Biochemist: What is the target, and where does the binder sit?

Structural biologist: It is the bacterial UPF0237 protein DBY32_05990, or possibly one domain of it. The site runs across its strands to a helical stretch near the C-terminus. Every effect on binding we discuss is inferred by computation, as is every structure; none is observed.

Biochemist: The target sequence is: MRIVVTIVGKDRVGIIARVSNVLAEHNINILNINQNIMDGFFNMVLIANMENADLQLDKLKEVFNTLGEELGVEARVQSEDIFTAMHRI

The starting design, a 91-residue minibinder, is: SPPRSVLFLIPLEDGSELPFQVIRLPGGTAYVVLSVNGERVAIPIRDEKFVDRLLSVDYDDAEDYKKAYKENHEEMKKIAEEKFGVKLKPL

The predicted pose of the binder on its target:
Amino acid sequence: MRIVVTIVGKDRVGIIARVSNVLAEHNINILNINQNIMDGFFNMVLIANMENADLQLDKLKEVFNTLGEELGVEARVQSEDIFTAMHRI
Amino acid sequence: SPPRSVLFLIPLEDGSELPFQVIRLPGGTAYVVLSVNGERVAIPIRDEKFVDRLLSVDYDDAEDYKKAYKENHEEMKKIAEEKFGVKLKPL
């Protein structure tokens, strides 16, 4: 299953490292990372494959919600299936 | 208050997908962020009603995404095609 992780918030040291460590700890392979900064805010959209993950998507969403609160950022995890529904309008 | 964002993965005519993201920062400035040719570019956007409609999407609800995409397709197309020269797949 492929997932999309979105991180948006005030730019702080170590955001990418924290996100990457969480994904690696759960055996989630990062496929693509895209990031930019706007007006001092950090924005990242990454695509990952969780087929070998040691937890379910709902638990991963909880992990990222907690991480987002710790970092003061919006942290969101979505199944790619959310987006494929748009392709069959 | 934190920023608010929404991401769409929009189908293009060539079969690829365009990440189309709307972000509103604290203070009210909003952007459309796109990735074209491996480059992420943020474009300021002043259409507050468009921003509000997209940011109201429930990010865990695929049907809400479909509805929002369908209702806002023309504006998304205008932004993507005029600024970046890509072609969105027709509805």

Each change is made on the incumbent, the best design so far. What does A42D do?

Structural biologist: Computed binding stays about level. Ala42, in the binder's fourth strand, lies against target Met38. Asp keeps that contact and adds a hydrogen bond to target Asn36, but the cost of partly burying a charge may cancel the benefit. The starting design remains the incumbent.

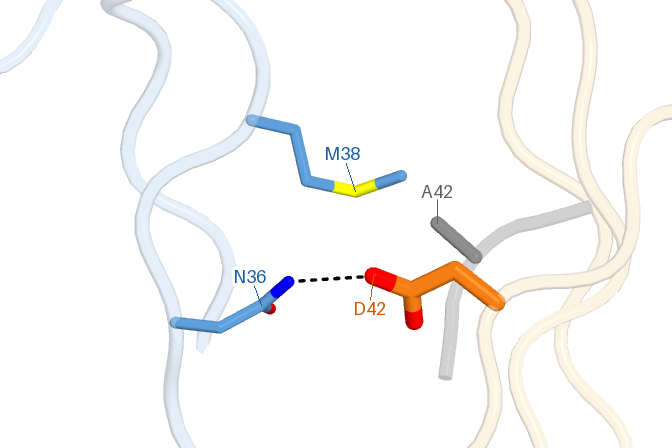
A42D beside target Asn36 and Met38, with the old side chain gray, the new one orange and target residues blue. The close-ups each come from a single predicted structure, whose polar contacts are dashed; the text goes by what most predictions agree on, which may be fewer bonds.

Biochemist: What about L7M, in the first strand?

Structural biologist: It is predicted to destabilize the complex and is dropped. Met touches target Val45 and Phe83 just as Leu does, but a flexible chain may fill that hydrophobic spot less well than a branched one. Elsewhere, binder Glu17 gains a salt bridge to target Arg2, while binder Tyr59 loses its backbone hydrogen bond to target Gln78.

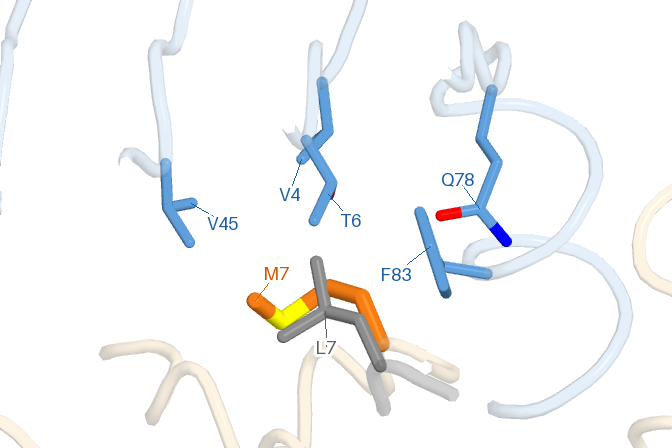
L7M with target Val45 and Phe83.

Biochemist: And Y69V, in the second helix?

Structural biologist: That design is less likely to bind, by the model, so Tyr stays. The ring reaches target Met86 and Ile89, whereas Val reaches only Met86. Binder Phe8 also loses Met86, and binder Glu17 no longer rests against target His87. Despite gains at binder Leu7, the smaller residue seems to leave the target's C-terminal end less well covered.

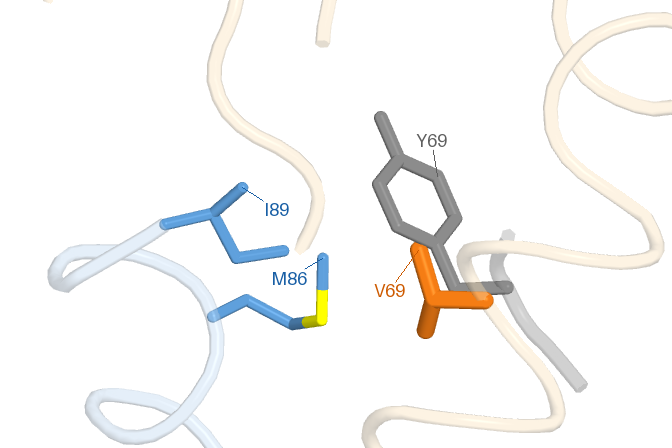
Y69V with target Met86 and Ile89.

Biochemist: How does I23Y fare, in the second strand?

Structural biologist: Computed binding goes down, and Ile is retained. It nestles among target Val8, Met38 and Asn43. Tyr keeps those neighbors, adds target Phe41 and hydrogen-bonds to the backbone of target Phe42. The extra contacts don't explain the decline; perhaps the ring strains a space suited to something compact.

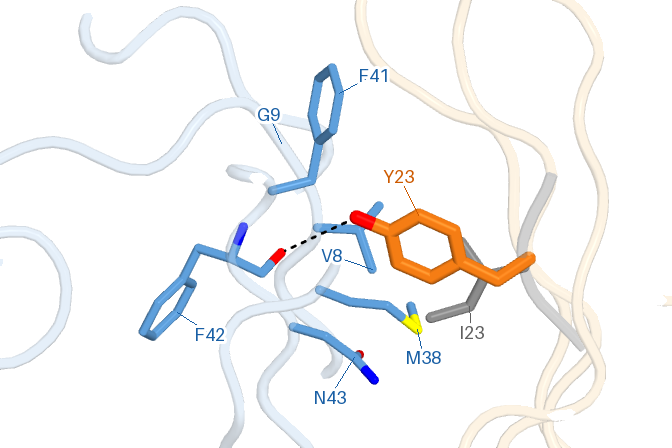
I23Y among target Val8, Met38, Phe41, Phe42 and Asn43.

Biochemist: What happens with R40P, in the fourth strand?

Structural biologist: The model finds it about as likely to bind, so it isn't adopted. Binder Arg40 stretches along target Asn34, Gln35 and Asn36, hydrogen-bonding to Asn36. Pro merely touches Asn36, which suggests that the arginine's other interactions contribute little overall.

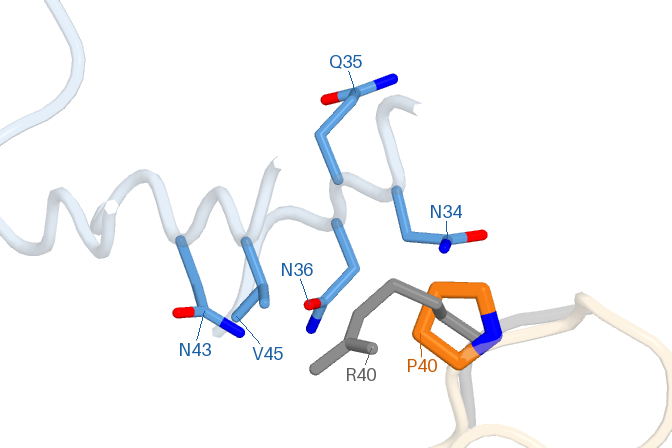
R40P near target Asn34, Gln35 and Asn36.

Biochemist: And Q21N, in the second strand?

Structural biologist: It is predicted to bind more weakly, so Gln stays. Both amides hydrogen-bond to target Asn43, but Asn is a methylene shorter and may do so with poorer geometry. Binder Arg40 also loses its hydrogen bond to target Asn36, though R40P suggests that bond is dispensable.

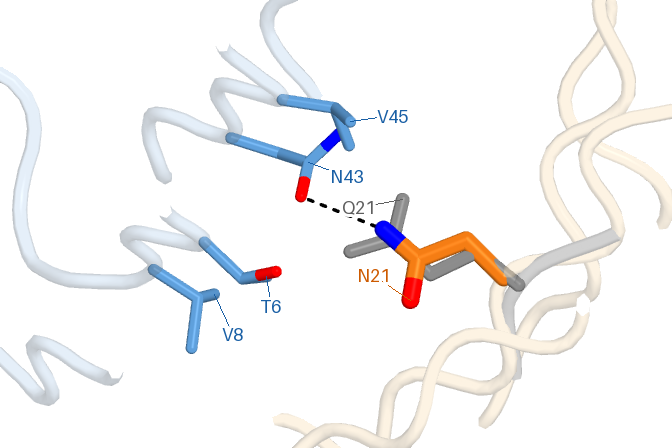
Q21N with target Thr6, Val8, Asn43 and Val45.

Biochemist: What does R40F do?

Structural biologist: The score barely separates it from the incumbent, which stands. Phe covers target Asn34, Gln35 and Asn36 as Arg does, without the hydrogen bond. A nonpolar ring apparently has no advantage on this patch of amides.

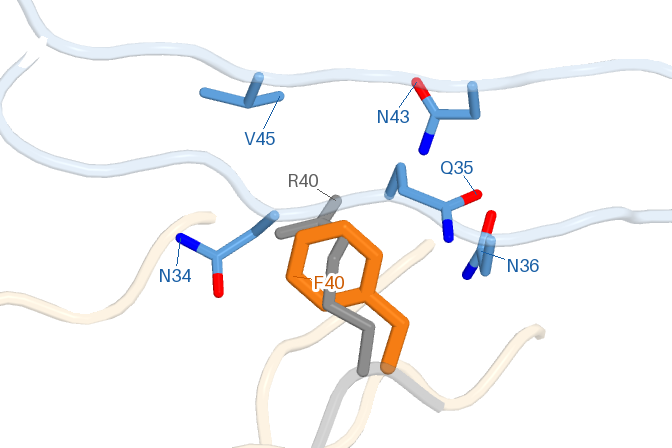
R40F over target Asn34, Gln35 and Asn36.

Biochemist: How about Y59E, in a binder loop?

Structural biologist: Predicted stability is essentially unchanged, and the change isn't kept. Tyr59 leans on target Arg76 and Gln78, and its backbone hydrogen-bonds to Gln78. Glu preserves that bond and the Arg76 contact, gives up the packing against Gln78, and forms a salt bridge with Arg76. Such pairs compete with water, which may be why it brings no net gain.

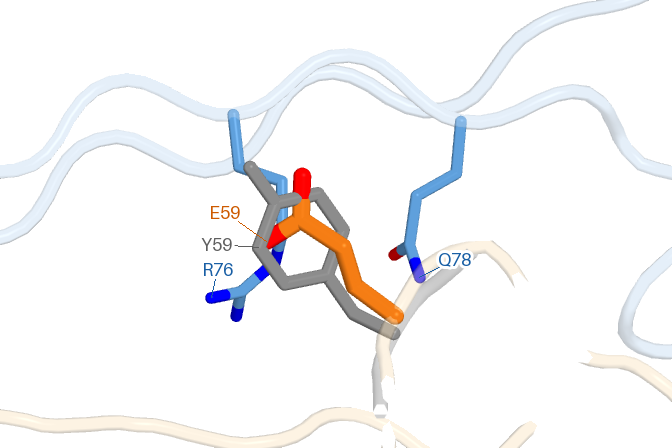
Y59E beside target Arg76 and Gln78.

Biochemist: And Y59F?

Structural biologist: Computed binding holds steady, leaving the incumbent in place. Without the hydroxyl, the ring still meets target Arg76 and the backbone still bonds to Gln78. The packing against Gln78 disappears, seemingly at little cost.

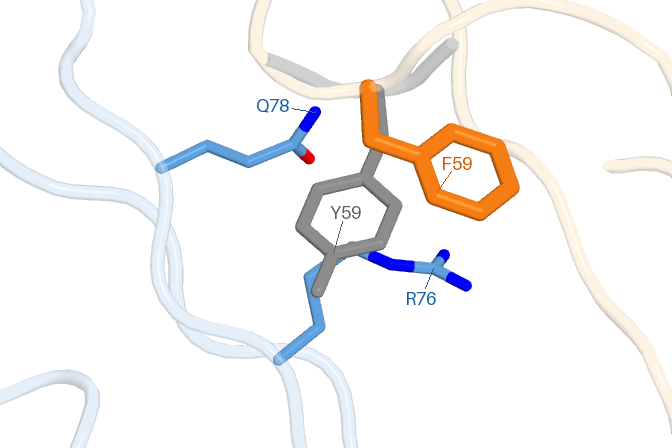
Y59F beside target Arg76 and Gln78.

Biochemist: What comes of R40W?

Structural biologist: It is predicted to bind about as tightly and is set aside. For all its size, Trp touches only target Asn36, losing Asn34, Gln35 and the hydrogen bond. Position 40 looks indifferent to both bulk and charge.

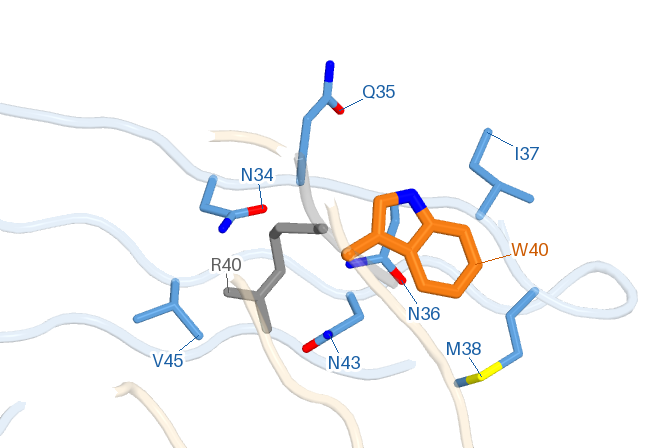
R40W near target Asn34, Gln35 and Asn36.

Biochemist: What about K66L, in the second helix?

Structural biologist: By the score it is comparable, so Lys remains. Lys66 touches target Ala85, and Leu extends that to target Met86 and Ile89. The binder's Lys89 also gains a hydrogen bond to the backbone of target His87. Leucine suits those nonpolar neighbors, so the contacts don't explain the flat result.

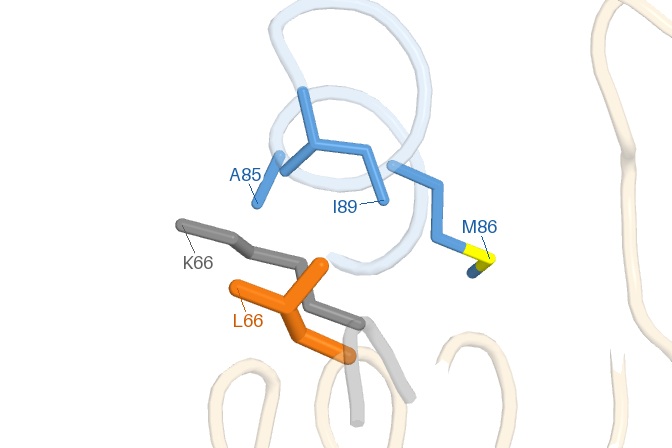
K66L with target Ala85, Met86 and Ile89.

Biochemist: And Y59Q?

Structural biologist: This change is predicted to stabilize the complex, and the design becomes the incumbent. Like Glu and Phe, Gln keeps the contact with target Arg76 and the backbone bond to Gln78, while shedding the packing against Gln78. Elsewhere, binder Leu7 gains target Val4, and binder Ser5 loses its backbone bond to Arg76. A neutral, flexible side chain may let the interface settle better, but the local contacts don't reveal why Gln stands out.

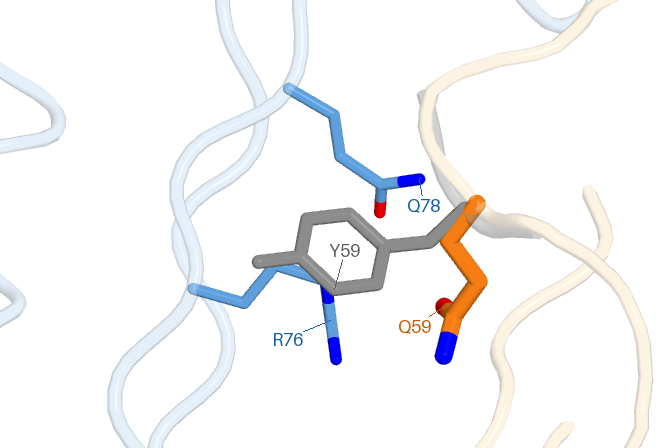
Y59Q beside target Arg76 and Gln78.

Biochemist: With Gln59 in place, what does P19Q do?

Structural biologist: Computed binding goes up, and the new incumbent carries both glutamines. Pro19, in the second strand, has no consistent target contact. Gln hydrogen-bonds to target Asn34 and lies against Val45, its amide suiting the first and its methylenes the second. Binder Ser35 also bonds to Asn34 and binder Tyr65 reaches target Met86, although binder Glu17 lets go of target His87. The gain plausibly comes from putting an idle position to work, and removing proline may also help the strand.

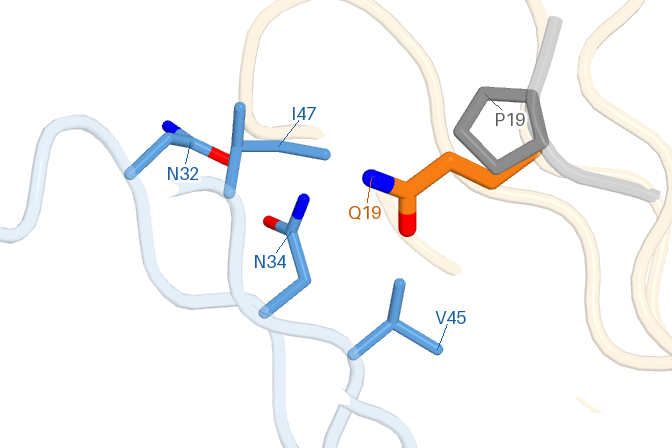
P19Q with target Asn32, Asn34, Val45 and Ile47.

Biochemist: How does R40Q fare on that background?

Structural biologist: It is no more or less likely to bind, by the model, and Arg stays. Gln retains only the contact with target Asn36, without the hydrogen bond, and binder Ser35 loses its bond to target Asn34. Again, the position appears tolerant.

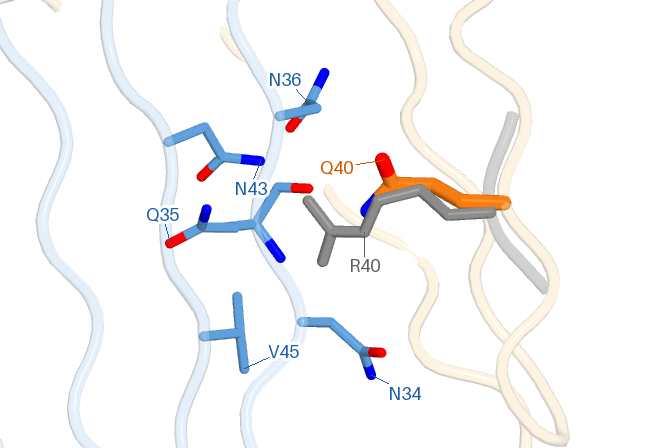
R40Q near target Asn34, Gln35 and Asn36.

Biochemist: And S5T, in the first strand?

Structural biologist: Computed binding hardly moves, so Ser is kept. It hydrogen-bonds to target Glu74 through both backbone and side chain. Thr loses those bonds and instead touches target Val8, perhaps an even trade of polar for nonpolar contact. Binder Ser35's bond to target Asn34 goes here too.

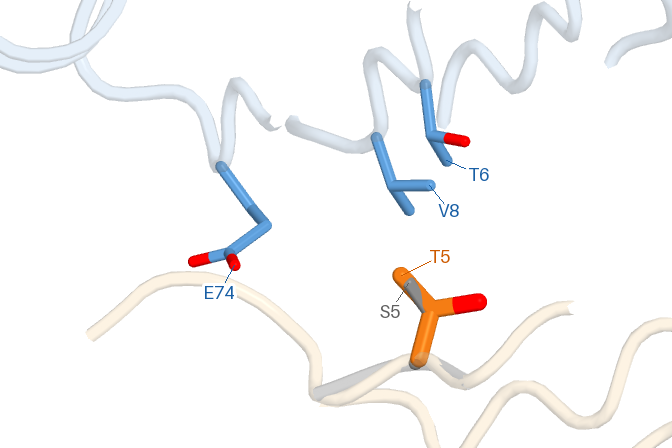
S5T with target Thr6, Val8 and Glu74.

Biochemist: What about the loop change D61E?

Structural biologist: The complex is predicted to be about as stable, and the incumbent stands. Asp and Glu both only graze target Ile82, so extra length probably has little to act on. Binder Ser35's bond to target Asn34 vanishes again without an evident penalty, suggesting it matters little.

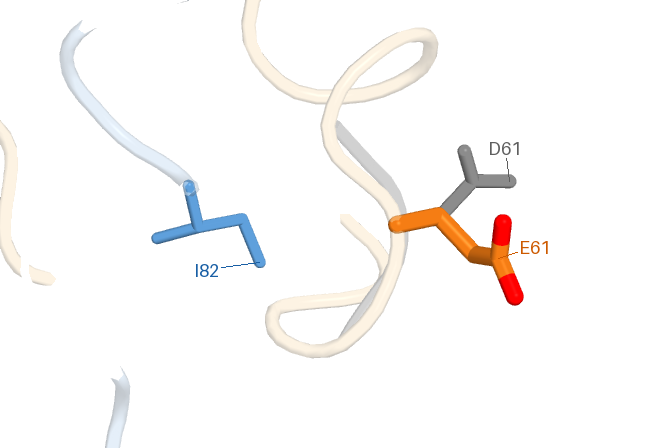
D61E near target Ile82.

Biochemist: Which design is best overall?

Structural biologist: The one carrying Y59Q and P19Q. It is far superior to the start by the score, and its interface is predicted with confidence.

Its sequence is: SPPRSVLFLIPLEDGSELQFQVIRLPGGTAYVVLSVNGERVAIPIRDEKFVDRLLSVDQDDAEDYKKAYKENHEEMKKIAEEKFGVKLKPL

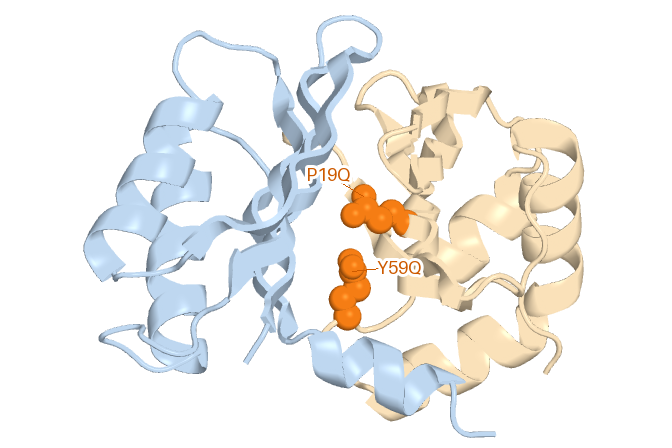
The whole final complex, with the target pale blue, the binder pale orange and the changed side chains, Gln19 and Gln59, as orange spheres.

Biochemist: So what does this target want from a binder?

Structural biologist: The predictions favor branched hydrophobic residues against its strands: binder Leu7 on target Val4, Val45 and Phe83, and binder Ile23 on target Val8, Met38 and Asn43. They favor a large side chain at binder position 69, where Tyr covers target Met86. Binder Phe8, Leu9 and Tyr65 also cover the helical stretch, though they are untested.

The polar parts favor glutamine: binder Gln19 reaching target Asn34 and Val45, binder Gln21 bonding to target Asn43, and binder Gln59 beside target Arg76, with its backbone bonded to Gln78.

Binder positions 5, 40, 42, 61 and 66 tolerate the changes tried, with no predicted gain. The model argues against Met at 7, Pro at 19, a shorter amide at 21, a bulky ring at 23 and a small residue at 69, and against assuming that added contacts mean tighter binding.